# Binding a strand edge and a helix face on a bacterial peptidase

A site made of both strands and a helix poses a double chemical problem. Strand edges offer backbone hydrogen bonds, which demand precise alignment, while the helix here mixes hydrophobic side chains that need covering with glutamates that need water or a polar partner. Our target is a peptidase S24/S26A/S26B/S26C domain-containing protein from an Oscillospiraceae bacterium, and the design is a 90-residue minibinder. All structures and binding effects are predicted by computation, not measured.

Target sequence: MNNRIYKTTKELTPFIKEMLENNKSVQLTVTGNSMFPLFKHLRDTVTVKKTDDYKKYDIILYLRKNGELVLHRVVKVKDEVFYLCGDNQILIEYPIYKDQIMGKVTSFVRKGKSIKADSFISKFYAVFWCFLLKVRKPVIKALLKIWGFIKR

Starting binder: EEDEELIRFRFRIPLGGGGLRDSIDINIELTEEEFRTLLRLLRRAFRIHLRLEAASSSDSEERRRLRRLYREARRAIEEYLAELRRRRRQ

Backbone model:
Amino acid sequence: MNNRIYKTTKELTPFIKEMLENNKSVQLTVTGNSMFPLFKHLRDTVTVKKTDDYKKYDIILYLRKNGELVLHRVVKVKDEVFYLCGDNQILIEYPIYKDQIMGKVTSFVRKGKSIKADSFISKFYAVFWCFLLKVRKPVIKALLKIWGFIKR
Amino acid sequence: EEDEELIRFRFRIPLGGGGLRDSIDINIELTEEEFRTLLRLLRRAFRIHLRLEAASSSDSEERRRLRRLYREARRAIEEYLAELRRRRRQ
């Protein structure tokens, strides 16, 4: 049961919100694998900042109604409703509204390399991966099978 | 302590220039009680930092007072982290 990880995140949420609302960037270690393969649990870090607007392909930090703090990609924006999906998932979460969004990823450290979220390679990855969304269920299932065979 | 599992916690606050440290890096494993205490100290330091940023450049006495408070808040964090490291080594 992952209650300990969620409990710690919930206790951090007010401080994270306070920092972001005061226009500070916050660096967080990624927990969970919902953004795999881009981000891996406890390996990578992201820098998050509150901005005035959020667009398709942004990776946003948002608060679910159950108090869970989640990092997912915007796959669609329509009529002020945000449609979110983790890169390792096929279920699209909606409706998500702007008042639930705490900020967006502006840069990240992946495998020790610092990368800006607005770089060409990050944009290309985002567009390509979102294009594959309708086929991602079989891809994710295959990766999970391969992972199960090669894990130690 | 009842909830003695350690939680790896990594956290940075970019504080900017102006004679203050740019950030506080914390990479230490914590119990829940230790985490709550550290969080309280960090939030206090952060709020003093915000007041320093908001203080007018023409109000040098208020800025000096806030710098003293911030140094005290930072020292409290550093002393607590040193204590936590001693606890970790048993």

At the start, the binder's first strand touches target Arg4, Thr8, Leu12, Phe15 and Met19. Its first helix also covers target Phe15 and forms salt bridges with target Lys7, Glu18 and Lys24. Each mutant is made from, and compared with, the best design so far, called the incumbent.

## The end of the target helix and the neighboring strands

As for proline 14 to phenylalanine, in the first strand, the binder ends up with better predicted binding. Both residues only graze target Lys24 and Ser25. The gains appear next door: binder Arg12 pairs its backbone with target Gln27, and binder Ile13 settles against target Met19 and Lys24. Proline lacks an amide hydrogen and constrains the backbone, so its removal plausibly lets the strand pair more regularly. This mutant becomes the incumbent.

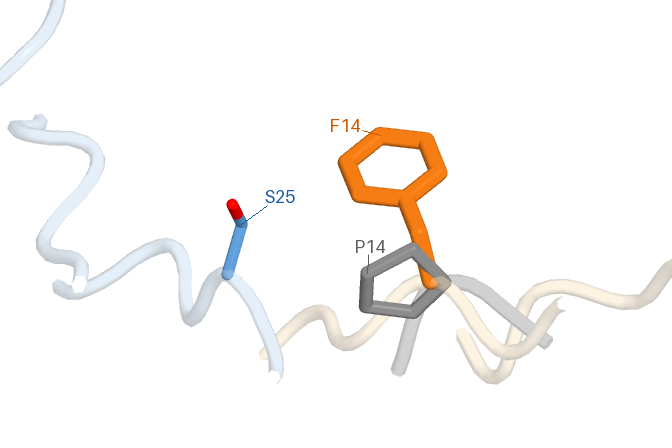
Proline 14 to phenylalanine beside target Ser25, with the old side chain gray, the new one orange and the target residue blue. These views use one predicted model apiece and draw its polar contacts as dashes; the description keeps to bonds found in a majority of the models.

Carrying arginine 36 to asparagine and leucine 50 to histidine, both in the first helix, the binder forms a predicted interaction far weaker than the incumbent's. Binder Arg36 had made a salt bridge with target Glu11, and binder Leu50 had rested on target Asn22. The mutant cannot be placed reliably on the target. Losing either the charge or the nonpolar contact could matter, and the pair does not separate them.

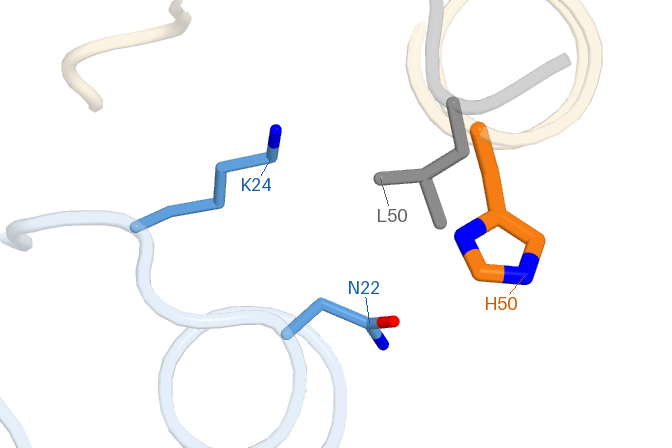
Leucine 50 to histidine, with target Asn22 and Lys24.

Isoleucine 13 to leucine, within the first strand, has a roughly neutral influence on predicted binding. Either isomer lies against target Met19 and Lys24, which suggests some tolerance for side-chain shape. Binder Ile7 loses target Ile5 and binder Phe11 loses target Phe15, at no evident cost. The incumbent keeps isoleucine.

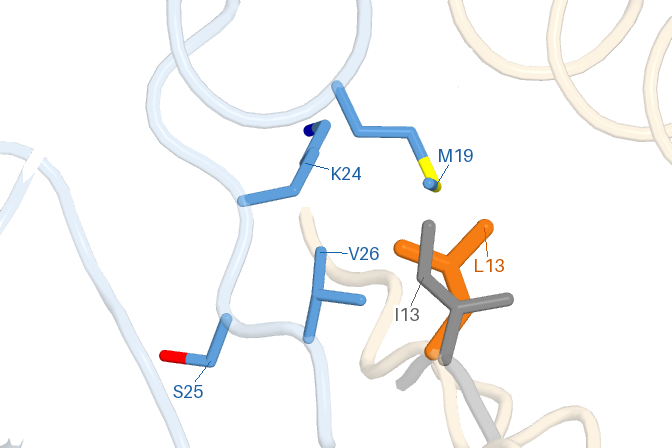
Isoleucine 13 to leucine among target Met19, Lys24, Ser25 and Val26.

## The target's N-terminus and helix face

Under leucine 6 to proline, early in the first strand, the computed affinity hardly moves. The leucine has no consistent target contact in this incumbent, and proline only brushes target Arg4. Other contacts trade off: binder Glu5 loses its salt bridge to target Arg4, for example, while binder Gly16 and His49 gain hydrogen bonds to target Lys24. Leucine stays.

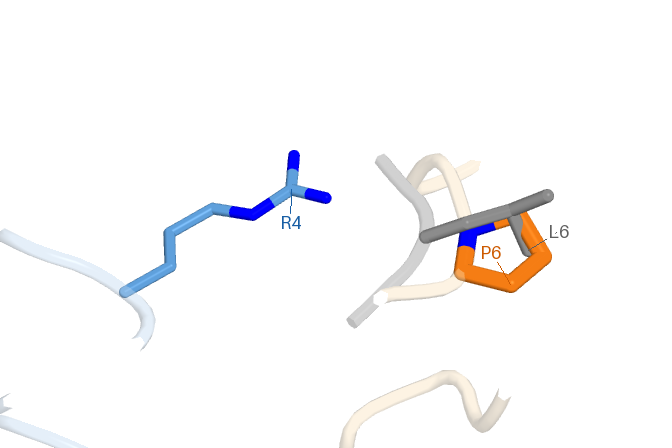
Leucine 6 to proline near target Arg4.

With phenylalanine 46 to leucine, in the first helix, the result is this: the mutant is predicted to bind better. Leucine retains the ring's contacts with target Phe15, Glu18 and Met19 but no longer reaches target Lys24. Binder Ile13 gains target Phe15 and Val26, while binder Phe11 gives up target Phe15 and Met19. A smaller side chain may let the binder's helix and strand share this hydrophobic patch more comfortably. Leu46 is carried forward.

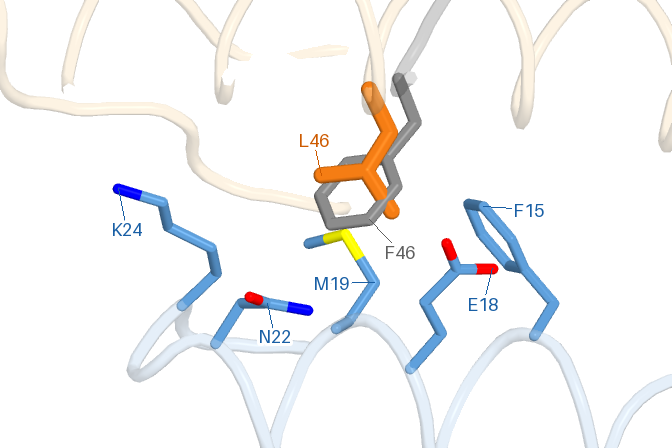
Phenylalanine 46 to leucine, with target Phe15, Glu18, Met19, Asn22 and Lys24.

## The strand edge from target Ser25 to Thr29

The sequence containing phenylalanine 11 to valine is predicted to bind more loosely. In this strand position the ring touches target Leu12, whereas valine touches target Leu28. Binder Glu4 and Leu6 gain backbone pairing with target Ile5, but binder Arg10 loses its backbone hydrogen bond to target Thr29. Valine generally suits strands, yet may be too short to reach the target helix. The incumbent stands.

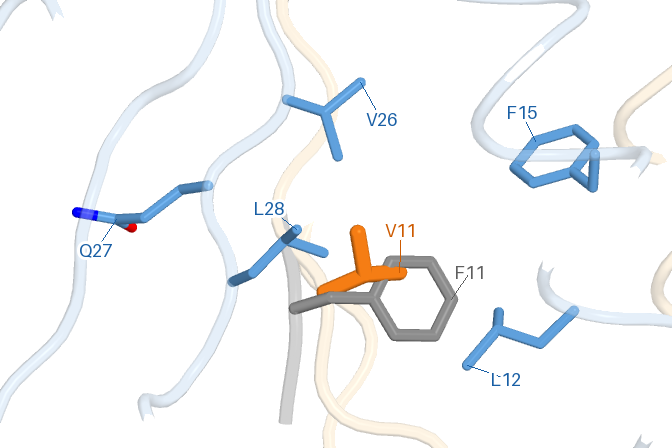
Phenylalanine 11 to valine, with target Leu12, Phe15, Val26, Gln27 and Leu28.

As for arginine 10 to leucine, the binder ends up far worse in modelled binding. Arginine lies against target Thr29, bonds to it through the backbone, and also hydrogen-bonds to the backbone of target Leu42. Leucine holds no lasting contact, the binder shifts, and binder Phe14 loses its backbone pairing with target Ser25. The long polar side chain probably helps align the strand, and it is retained.

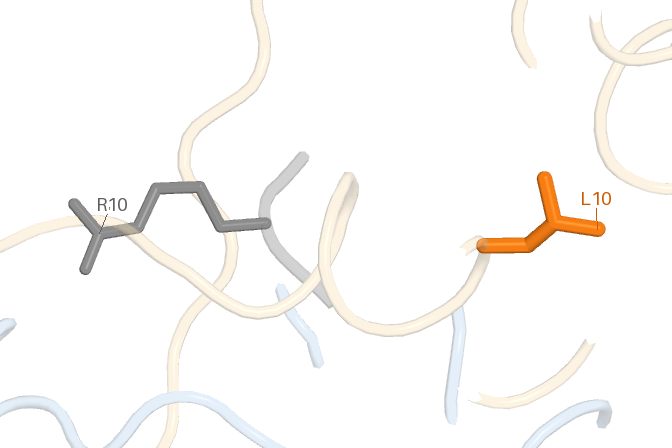
Arginine 10 to leucine, with the old binder superimposed on the new pose.

Carrying arginine 12 to tyrosine, the binder forms a much weaker computed interaction than the incumbent does. Backbone pairing with target Gln27 survives, and the ring adds packing against that residue. However, binder Arg10 loses its bond to target Thr29, and binder Ile13 leaves target Val26. A rigid ring may make its local contact at the expense of the surrounding strand. The mutant is set aside.

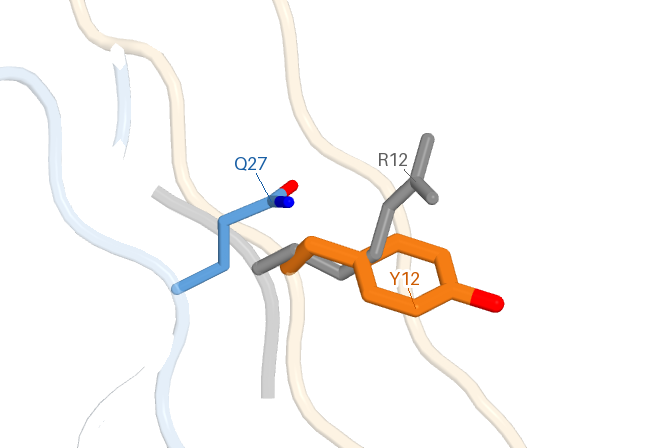
Arginine 12 to tyrosine beside target Gln27.

Phenylalanine 14 to leucine in the strand, together with leucine 39 to alanine in the helix, strongly disfavors predicted binding. Binder Leu14 still pairs with target Ser25 but lacks the ring's contact with target Gln27. Binder Ala39 loses the leucine's hold on target Glu11 and Phe15. Both mutations remove nonpolar surface, so either could be responsible, and neither is kept.

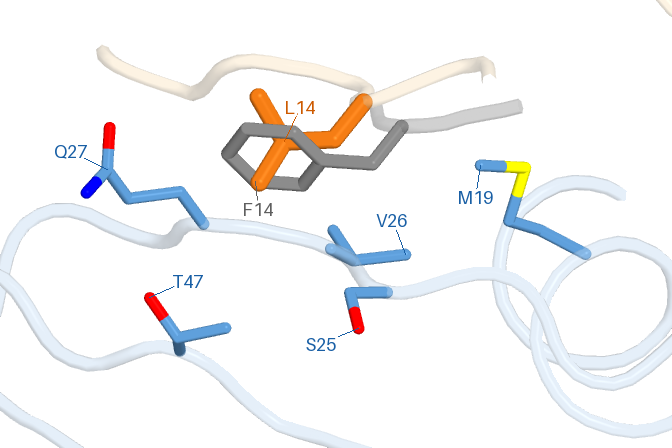
Phenylalanine 14 to leucine, with target Met19, Ser25, Val26, Gln27 and Thr47.

Under phenylalanine 9 to glutamine and arginine 12 to lysine, both in the first strand, the predicted affinity moves upward. Binder Phe9 had leaned on target Thr8, while glutamine only skims target Thr9 and Leu12. Binder Lys12 keeps the backbone pairing with target Gln27 and adds packing there. Since tyrosine also adds that packing, it is unlikely to be the whole explanation. Farther away, binder Glu4 pairs its backbone with target Asn3 and Ile5, and binder Asp3 meets target Ile5. This extended interface may account for the gain, though neither mutation can be credited alone. Both enter the incumbent.

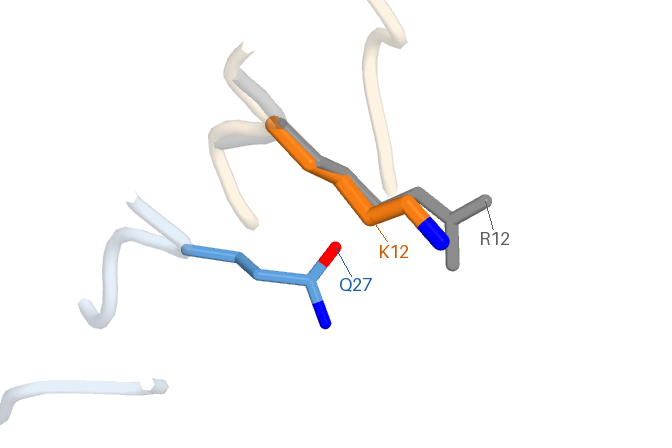
Arginine 12 to lysine beside target Gln27.

## The target's N-terminal strand and the start of its helix

With leucine 6 to isoleucine and leucine 50 to glutamate, the prediction is much worse binding. In this incumbent, binder Leu6 lies against target Arg4 and Tyr6 and pairs its backbone with target Ile5 and Lys7. Isoleucine sustains none of this, and the binder shifts. In the helix, binder Glu50 makes only glancing contact with target Asn22 and Lys24, replacing leucine's packing against the asparagine. Altered branching or the new charge could be at fault, and the incumbent is unchanged.

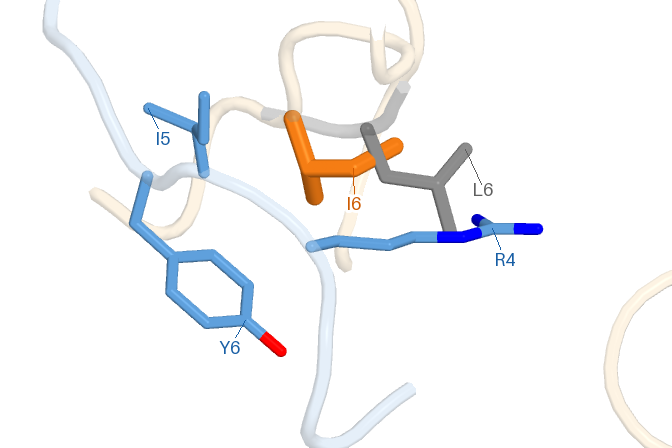
Leucine 6 to isoleucine, with target Arg4, Ile5 and Tyr6.

The sequence containing glutamate 4 to aspartate and glutamate 32 to leucine is expected to bind about as tightly as the incumbent. In the strand, binder Asp4 loses the pairing with target Asn3 and Ile5. In the helix, binder Glu32 had bridged to target Lys7 while sitting near the like charge of target Glu11; leucine rests against both. Relief of that repulsion may offset the losses, or both changes may matter little. Neither is adopted.

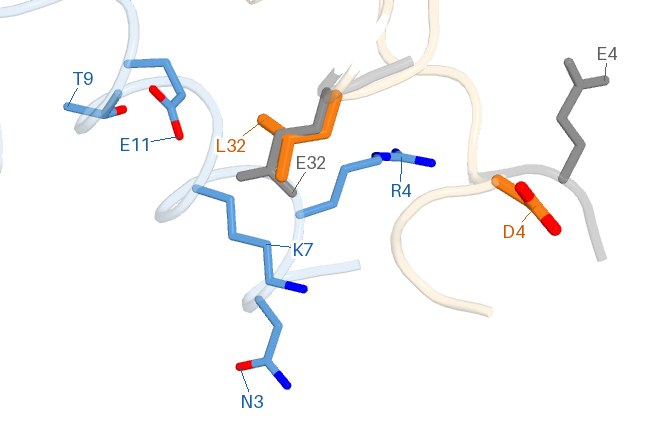
Glutamate 32 to leucine and glutamate 4 to aspartate, with target Asn3, Arg4, Lys7, Thr9 and Glu11.

As for phenylalanine 35 to leucine, in the first helix, the binder is predicted to bind about as well as before. The ring covers target Thr9, Glu11 and Leu12, whereas leucine scarcely reaches the glutamate. Binder Leu39 picks up target Leu12, and binder Arg10 pairs backbone to backbone with target Thr29, perhaps in compensation. Phenylalanine remains.

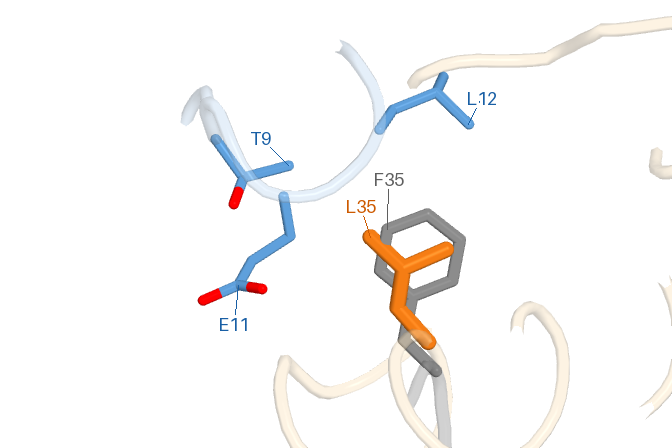
Phenylalanine 35 to leucine, with target Thr9, Glu11 and Leu12.

## Hydrophobic contacts along the binder's first strand

Carrying aspartate 3 to asparagine and phenylalanine 11 to tyrosine, the binder forms a far weaker modelled interaction. In the opening loop, binder Asn3 loses aspartate's contact with target Ile5, and the pairing of neighboring binder Glu4 disappears. Binder Tyr11 keeps target Leu12, adds target Ile16 and Leu28, and hydrogen-bonds to target Thr9. Those gains do not explain the outcome. A hydroxyl among nonpolar groups may be costly, but so may the loop mutation. Both are dropped.

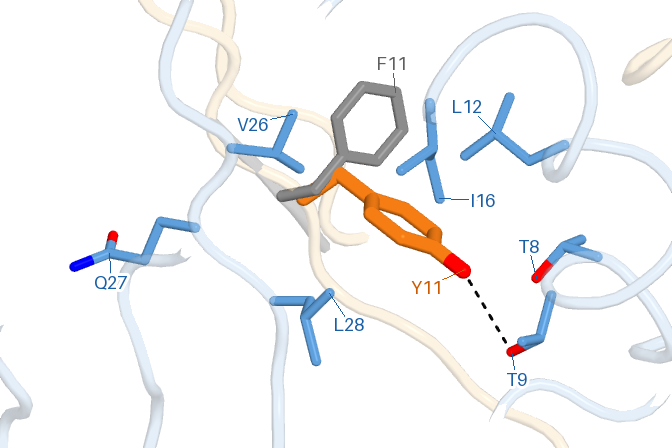
Phenylalanine 11 to tyrosine, with target residues including Thr9, Leu12, Ile16 and Leu28.

Isoleucine 13 to asparagine in the strand, with leucine 46 to methionine in the helix, heavily disfavors computed binding. Binder Ile13 had touched target Phe15 and Met19, and binder Leu46 had touched target Glu18 and Met19. No dependable model of the mutant complex emerges. A polar amide on a hydrophobic patch is a reasonable suspect, consistent with leucine being tolerated at position 13, but methionine's effect is not isolated. The incumbent holds.

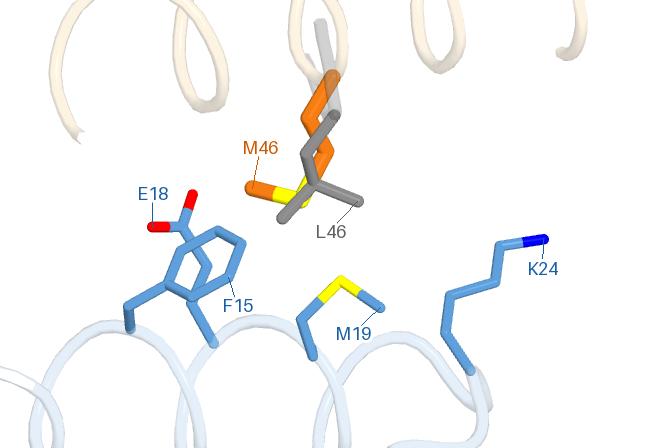
Leucine 46 to methionine, with the mutant superimposed on the earlier design's pose beside target Phe15, Glu18, Met19 and Lys24.

Under leucine 6 to lysine, the predicted affinity moves downward. Lysine loses both the packing against target Arg4 and Tyr6 and the pairing with target Ile5 and Lys7, and binder Glu4 comes unpaired too. A positive charge may be unwelcome near target Arg4 and Lys7, although the mutant with uncharged isoleucine also detaches here. Proline's earlier neutrality probably reflects an incumbent in which this position was not yet engaged. Leucine is kept.

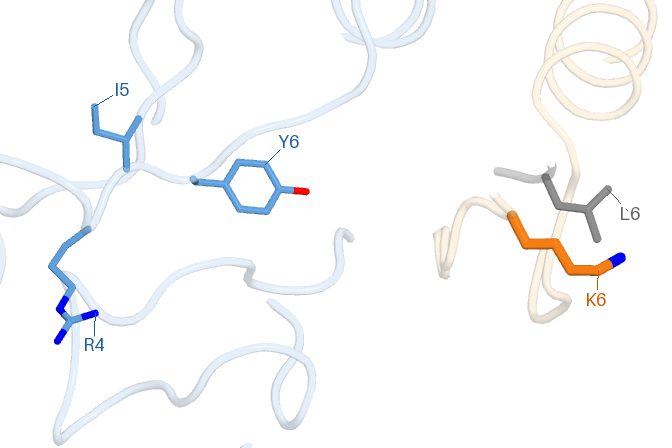
Leucine 6 to lysine, with target Arg4, Ile5 and Tyr6.

## The whole interface

The best design combines phenylalanine 9 to glutamine, arginine 12 to lysine, proline 14 to phenylalanine and phenylalanine 46 to leucine. It is predicted to bind far better than the starting binder.

Final binder: EEDEELIRQRFKIFLGGGGLRDSIDINIELTEEEFRTLLRLLRRALRIHLRLEAASSSDSEERRRLRRLYREARRAIEEYLAELRRRRRQ

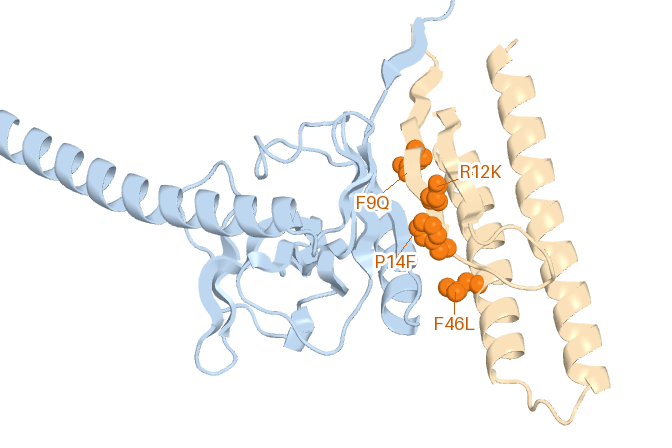
The final complex, with the target pale blue, the binder pale orange and the side chains that differ from the start as orange spheres.

The predictions favor a binder strand that pairs with separate stretches of the target. Binder Glu4 and Leu6 follow target Asn3 to Lys7, while binder Arg10, Lys12 and Phe14 bond through their backbones to target Thr29, Gln27 and Ser25. The favored side chains are leucine at binder position 6, arginine at 10, phenylalanine at 11 and 14, and an aliphatic residue at 13. Position 12 suits a flexible cation, with lysine doing best in the company of glutamine at 9.

In the binder's helix, the predictions favor leucines at 39, 42, 46 and 50, covering the target surface around Phe15, Met19 and Asn22. Complementary charges border this patch, with binder Arg36 meeting target Glu11, binder Arg43 and Arg47 meeting target Glu18, and binder Glu53 meeting target Lys24. Binder position 35 appears more forgiving, as do 4 and 32 when changed together.

The predictions argue against proline at binder position 14, leucine at 10, valine at 11, tyrosine at 12 and lysine at 6. With less certainty, because the evidence comes from paired mutations, they also discourage shrinking positions 14 and 39 or adding polarity at 11, 13 and 50.